The target is a bacterial DinB-like domain-containing protein.

Target sequence: MDGEERQKLMALYRDGYAAVAEALLEITPEELDARPGPGRWSAREIVHHLADSEMTAAVRLRLLLAEDGPAIKGYDQDAFARKLHYDRPHESSLELFRSVRQSTGELLERMAPEDWLREGTHTEVGRYGVETWLKIYAEHAHKHARQIRAARGARKD

Starting binder: NLPIFDDDHDGESTSPEERKAMKELHKIIRPMLEEAEAAGADPGYIKLLEKMLIRLDINYDLI

Folding the sequences together gives this model.
Amino acid sequence: MDGEERQKLMALYRDGYAAVAEALLEITPEELDARPGPGRWSAREIVHHLADSEMTAAVRLRLLLAEDGPAIKGYDQDAFARKLHYDRPHESSLELFRSVRQSTGELLERMAPEDWLREGTHTEVGRYGVETWLKIYAEHAHKHARQIRAARGARKD
Amino acid sequence: NLPIFDDDHDGESTSPEERKAMKELHKIIRPMLEEAEAAGADPGYIKLLEKMLIRLDINYDLI
């Protein structure tokens, strides 16, 4: 990853909350719970997933920066959706996502060049570095913002 | 040609069945990358395999 690509991805990460907030603008209760199909998440569930995923992301980056070769645990997003009551009001999770991403963004802005070379081991996929972290989480909120728009536009039949 | 690797993947969320299938595909591709790296294969081929893995991870919330 060169410096230009890195700066583009860091900007994309910083803009993620705004993308999610925009996708939720003027959402109605019906739109919030609409599903685009069997096994697909509603916008409500996506917001809870964003919060839980962002908490995981925040810990992963901190471990990569603070420990040598940390173990990075995977998690089961579908089990989280089933077990963590994703039918809850979405607002606390949206605020958690915003706040955690702001805090993590402050770390990203202060990283030294050598920090970008740090790696650990993901329990399912092996080598997992700070650059892999940024590639995933820079796009993650924007992908889910698109999914929120798709879910809220779904027709109930 | 394969939407599962697209940079602007479909706007629908991933089903549990899709996630499981994409995790299995990831398990197939990862050893191909490791073998190519160890053999000193063509850099373009190595970059293609790396892109395929990261696109699956992003598009399907695999990691």

Every structure and outcome here reflects a computer's prediction of the interface, and none comes from an experiment.

## Trial 1: E50F

We begin with E50F, in the binder's second helix, and the modelled interaction gets weaker. The glutamate has no lasting partner on the target, and the phenylalanine only grazes target K135 and T132. Meanwhile binder I54, a turn away, loses its hold on target K135 and I136, so the ring seems to cost more than it brings. The starting design remains the current lead.

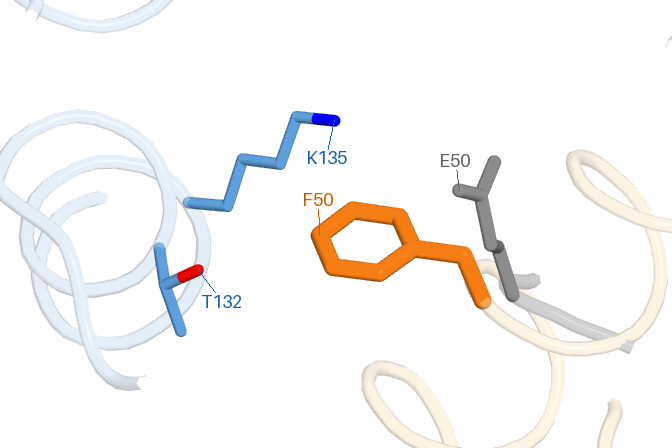
E50F beside target T132 and K135, with the old side chain in gray, the new one in orange and target residues in blue. Here and below, any dashes link polar atoms that lie close in one sampled model; some don't hold up in repeat predictions, and the text doesn't count them.

## Trial 2: S13Y/I54R

With S13Y/I54R, computed binding goes down sharply. In the binder's opening loop, S13 rests against target W41 and hydrogen-bonds to its backbone; tyrosine gives that up and engages only R40. In the second helix, arginine at 54 keeps target K135 but loses I136, and puts a positive charge beside a lysine. Either mutation could be responsible.

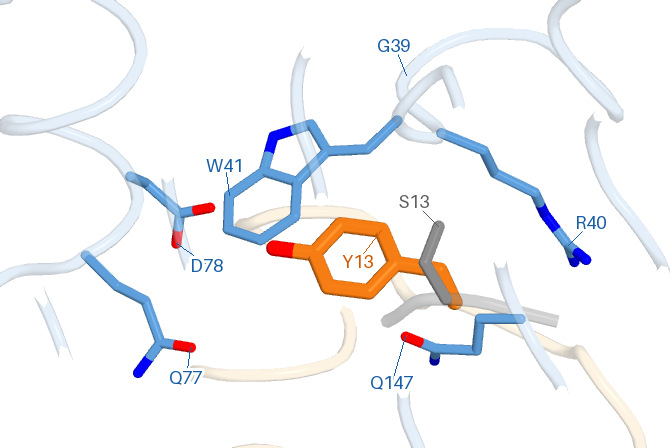
S13Y with nearby target residues, including R40 and W41.

## Trial 3: P16H/R55Y

P16H/R55Y is predicted to be severely damaging. Binder P16, at the start of the first helix, sits against target G39 and D78, while R55 in the second helix forms a salt bridge with target E139. The mutant cannot be placed reliably on the target, so we have no new contacts to explain the result.

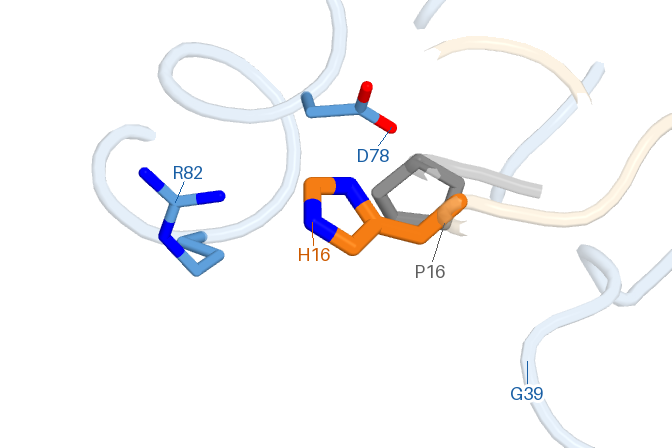
P16H near target G39, D78 and R82.

## Trial 4: D7E/I58N

Next comes D7E/I58N, and the modelled interaction gets much weaker. Binder D7, in the opening loop, merely brushes target E139, whereas I58 in the second helix lies against target I136 and E139. Making that hydrophobic side chain polar looks the likelier cause, but with paired mutations and no dependable bound structure, this is only an inference.

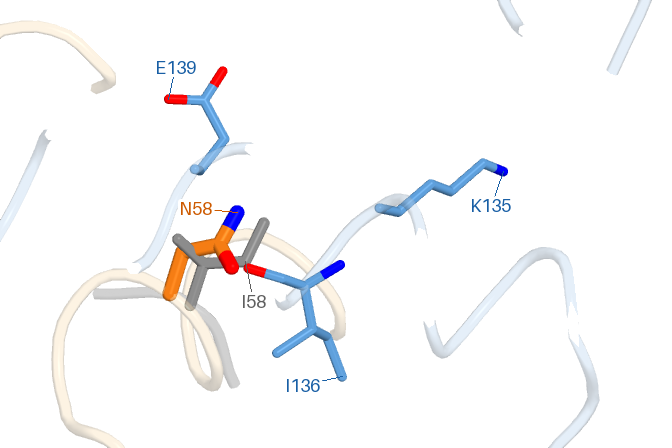
I58N alongside target K135, I136 and E139.

## Trial 5: E12K/D61N

E12K/D61N is predicted to impair binding greatly. Binder E12, in the opening loop, pairs with target R40. D61, in the binder's tail, pairs with target K143 and hydrogen-bonds to H140 and H144. Reversing one charge and removing the other plausibly spoils the match with these basic patches, though the mutant's position is too uncertain to check.

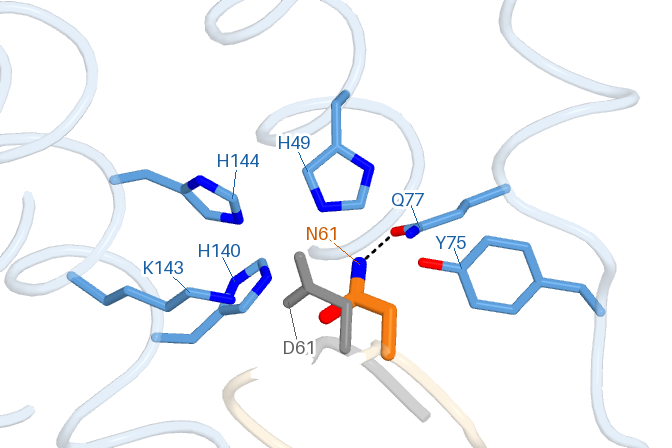
D61N among target residues including H140, K143 and H144.

## Trial 6: L62Y

Computed binding goes down with L62Y. The leucine, in the binder's tail, hardly reaches the target, while tyrosine hydrogen-bonds to target E124 and leans on V125. Other contacts appear too, although binder I54 loses target I136. The contacts don't readily explain this result, which reminds us that a busier interface need not be a better one.

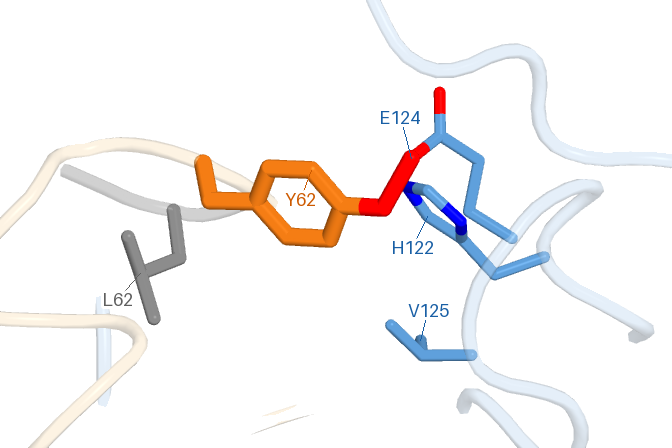
L62Y next to target H122, E124 and V125.

## Trial 7: E12Q/R55F

The pair E12Q/R55F is predicted to be strongly deleterious. Glutamine at binder position 12 touches target P36, but the salt bridge to R40 becomes a hydrogen bond. Phenylalanine at 55 abandons target E139 and finds no stable replacement. Binder D61 also loses its salt bridge to target K143, so lost charge pairing is a reasonable reading.

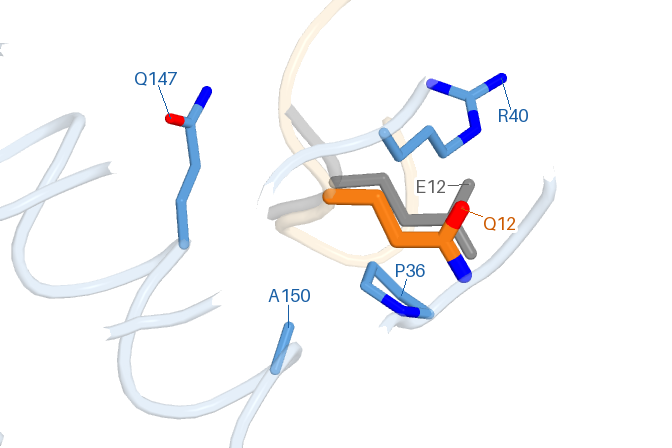
E12Q with target P36, R40, Q147 and A150.

## Trial 8: E12P/H26Y

With E12P/H26Y, the modelled interaction gets stronger. Proline trades the salt bridge to target R40 for close packing against P36 and R40, and binder S15 now meets R40 as well. Its rigid ring may help settle the loop. In the first helix, tyrosine at 26 lies against target V125, as histidine did. We cannot divide the credit, and both mutations go forward in the current lead.

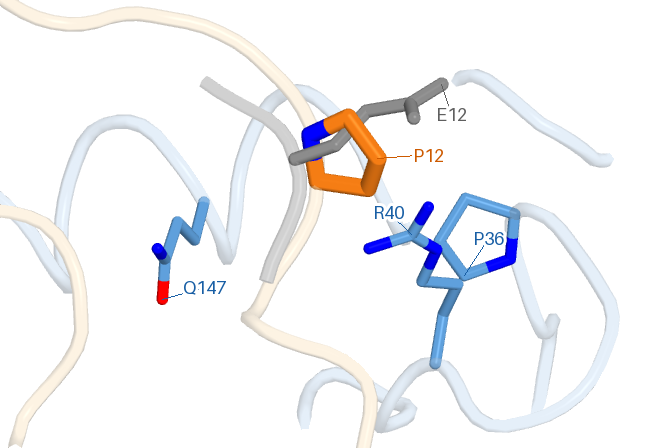
E12P beside target P36, R40 and Q147.

## Trial 9: P12G/R30E

P12G/R30E sends computed binding steeply down. Glycine makes a backbone hydrogen bond to target Q147, but gives up the proline's fit against P36 and R40. In the binder's first helix, R30 hydrogen-bonds to the backbone of target V125 and R127, and glutamate loses those bonds. You might expect an acid to suit a spot near R127, yet no salt bridge forms.

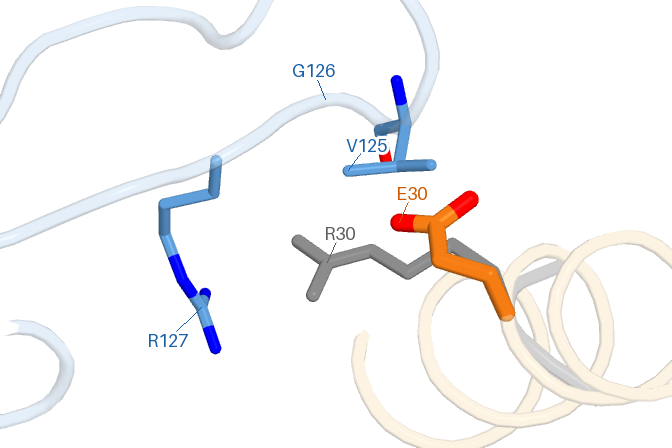
R30E near target V125, G126 and R127.

## Trial 10: H9Y/S13N

H9Y/S13N, both in the opening loop, is predicted to impair binding. Binder position 9 loses its backbone hydrogen bond to target R146. Asparagine at 13 preserves the serine's hydrogen bonds, but nestles against target P36 and Q147 instead of W41. Binder P12 and S15 lose contacts too, suggesting that the loop shifts.

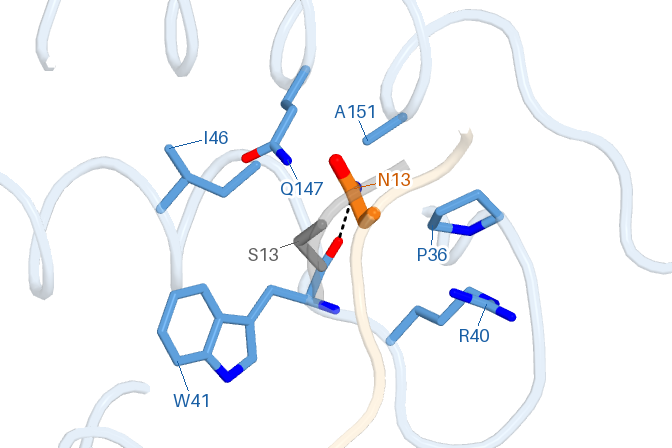
S13N among target residues including P36, R40, W41 and Q147.

## Trial 11: D10Y/D61N

For D10Y/D61N, the modelled interaction is far weaker. Tyrosine at binder position 10 makes fuller contact with target R146, though neighboring H9 loses its bond there. Asparagine at 61 keeps target H140, loses H144, and has only a hydrogen bond to K143 in place of the salt bridge. Together with trial 5, this hints that the charge at 61 matters, although neither trial isolates it.

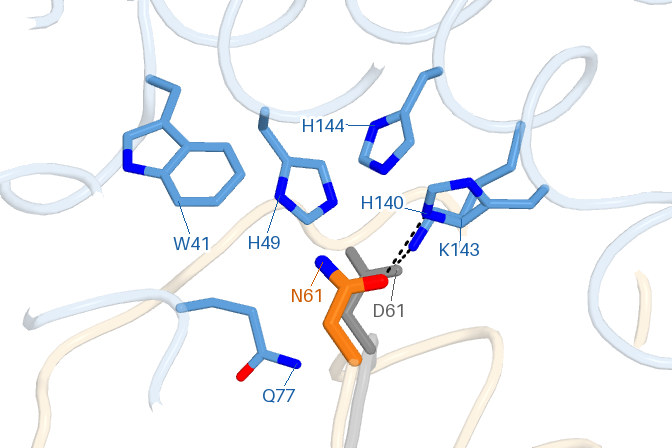
D61N with target residues including Q77, H140, K143 and H144.

## Trial 12: I58F

I58F alone is predicted to be highly damaging. The binder's isoleucine fits against target I136 and E139; phenylalanine lies against E139 and K143, leaving the hydrophobic I136 behind. Farther off, binder S15 and R30 lose contacts. Apparently being hydrophobic is not enough at this position, and shape matters too.

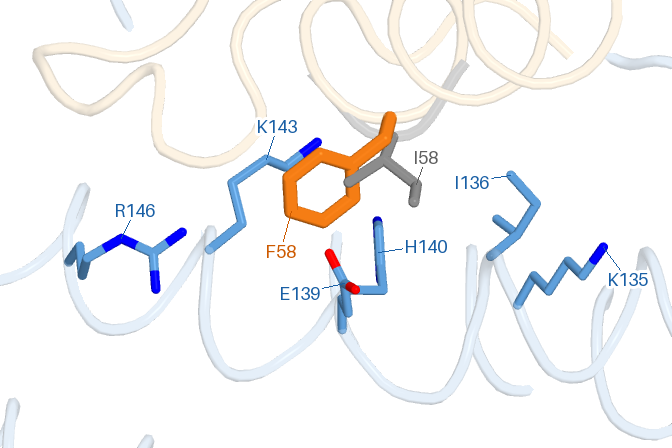
I58F beside target residues including I136, E139 and K143.

## Trial 13: P12G/I63F

With P12G/I63F, computed binding falls. Glycine again loses the proline's snug contact with target P36 and R40, and binder H9, S15 and P16 all shed contacts. At the binder's C-terminus, phenylalanine stays against target H122 and V125 and adds E124, while losing a backbone hydrogen bond to H122. This trial alone cannot separate the two effects.

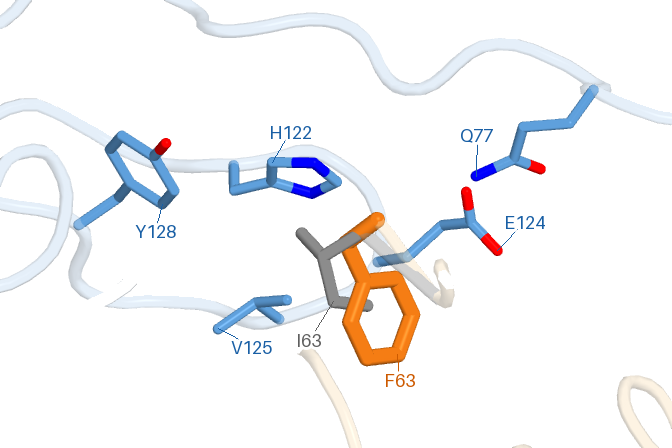
I63F near target residues including H122, E124 and V125.

## Trial 14: I63F

Now take I63F by itself: it is predicted to improve binding, and it joins the current lead. The ring again spreads across target H122, E124 and V125, and the binder's tail gains hydrogen bonds from D61 to target H49 and from the L62 backbone to target Q77. A broad aromatic face seems to suit this target loop. The comparison also points to P12G as the liability in trial 13.

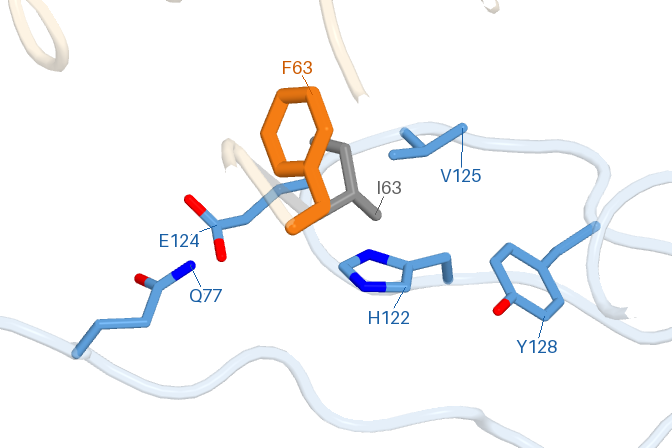
I63F with target Q77, H122, E124, V125 and Y128.

## Trial 15: S13H/R19Q

S13H/R19Q weakens the modelled interaction considerably. Histidine at binder position 13 still touches target W41, but lacks the serine's hydrogen bond to its backbone. In the first helix, R19 lies along target Q77 and forms a salt bridge with D78; the shorter, neutral glutamine only skims Q77. New loop contacts with target R146 and Q147 evidently do not compensate.

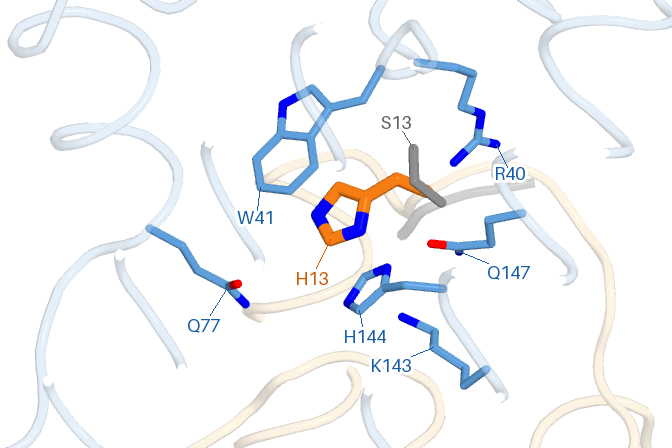
S13H among target residues including R40, W41 and Q147.

## Trial 16: S15T/D57I

Computed binding goes up with S15T/D57I. Threonine in the opening loop keeps target R40 and adds G39. In the second helix, isoleucine at 57 spans target V125 and I136, where aspartate reached only I136, and a nonpolar side chain plausibly suits those neighbors better. Binder Y26 also gains a hydrogen bond to the V125 backbone, though some polar contacts disappear elsewhere. Either mutation may drive the gain, and the current lead takes both.

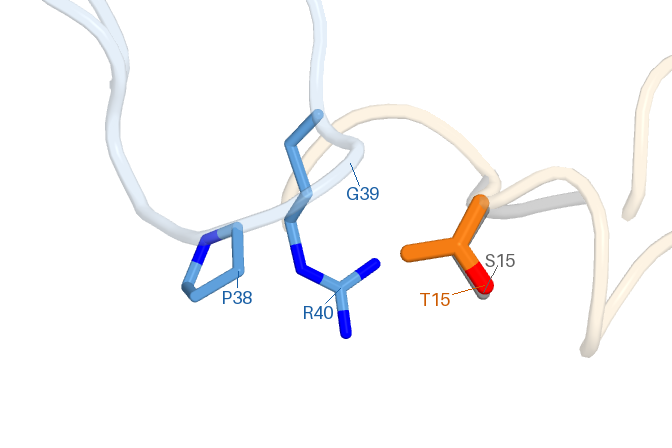
S15T next to target P38, G39 and R40.

## Trial 17: Y26M

Y26M is predicted to be deleterious. The binder's tyrosine both rests on target V125 and hydrogen-bonds to its backbone, whereas methionine makes only glancing contact. Binder F63 also slips away from target H122 and E124, so the tyrosine may help organize this whole corner of the interface.

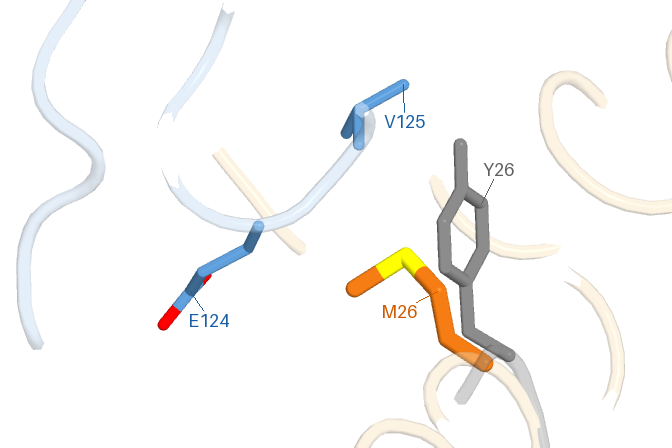
Y26M beside target E124 and V125.

## Trial 18: F63Q

When we make F63Q, the modelled interaction gets weaker. Glutamine finds hydrogen bonds to target S53, Y137 and H140 and touches Y75, but gives up the ring's packing against H122, E124 and V125. Polar groups must shed water to form such bonds, which may be why the exchange does not pay.

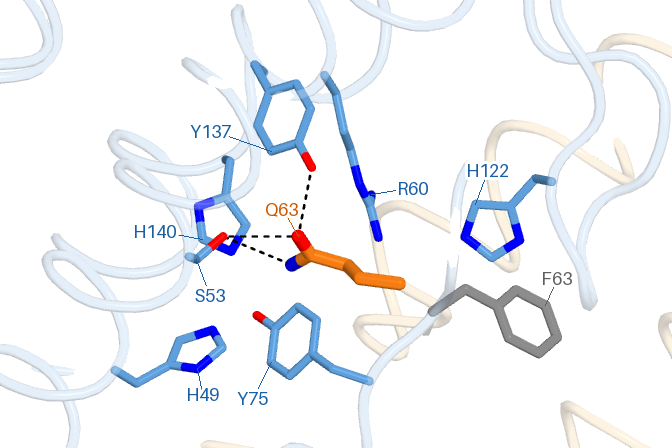
F63Q among target residues including S53, Y75, H122, Y137 and H140.

## Trial 19: E18W/I58M

E18W/I58M is predicted to impair binding severely. Binder E18, in the first helix, forms a salt bridge with target R40, and tryptophan finds no consistent partner. Binder P12 and S13 lose their grip on R40 as well. Methionine at 58 retains target I136 and E139, so suspicion falls on E18W, although I58M is not cleared.

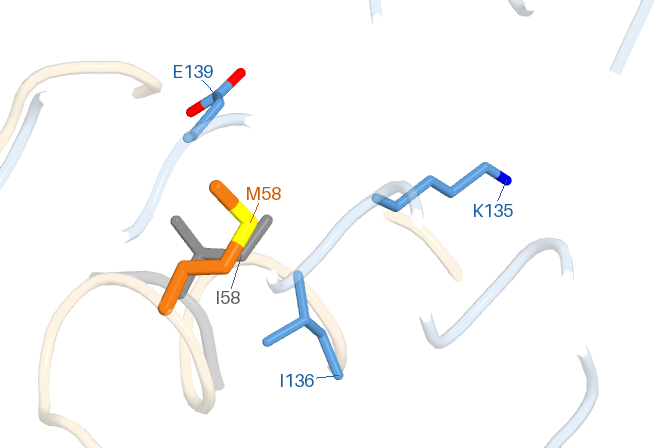
I58M with target K135, I136 and E139.

## What this target wants

The best design overall is the one from trial 16. It carries E12P/S15T/H26Y/D57I/I63F, has a confidently modelled interface, and is predicted to bind far better than the starting design.

Final binder: NLPIFDDDHDGPSTTPEERKAMKELYKIIRPMLEEAEAAGADPGYIKLLEKMLIRLIINYDLF

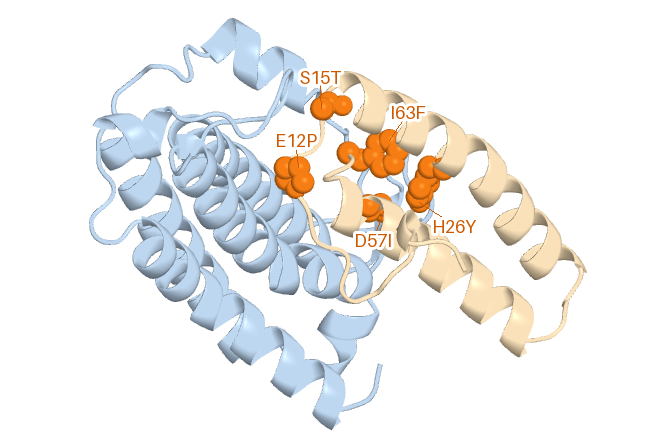
The whole final complex, with the target in pale blue, the binder in pale orange and the side chains that differ from the start as orange spheres.

Around target P36, G39, R40 and W41, the predictions favor a close-fitting binder loop, with proline at 12, a small hydrogen-bonding serine at 13 and threonine at 15. Charged partners accompany it: binder E18 for target R40, and binder R19 for target D78. Most of this evidence comes from paired mutations, so the individual preferences are tentative.

Across target H122, E124, V125 and I136, the predictions favor well-shaped, largely nonpolar side chains. That means phenylalanine at binder position 63, tyrosine at 26, where it both packs and hydrogen-bonds, and isoleucines at 57 and 58. Single mutations support the choices at 26, 58 and 63. Alongside these, the favored designs keep binder R55 opposite target E139, and an aspartate at 61 among target H49, H140 and H144.

The predictions argue against glycine at binder position 12, methionine at 26, glutamine at 63, and the aromatic replacements tried at 50, 58 and 62. Less directly, they discourage enlarging S13 or removing the charges at 18, 19, 55 and 61, or reversing the one at 30. Above all, they favor extending nonpolar contact where the shape fits, while leaving these polar anchors in place.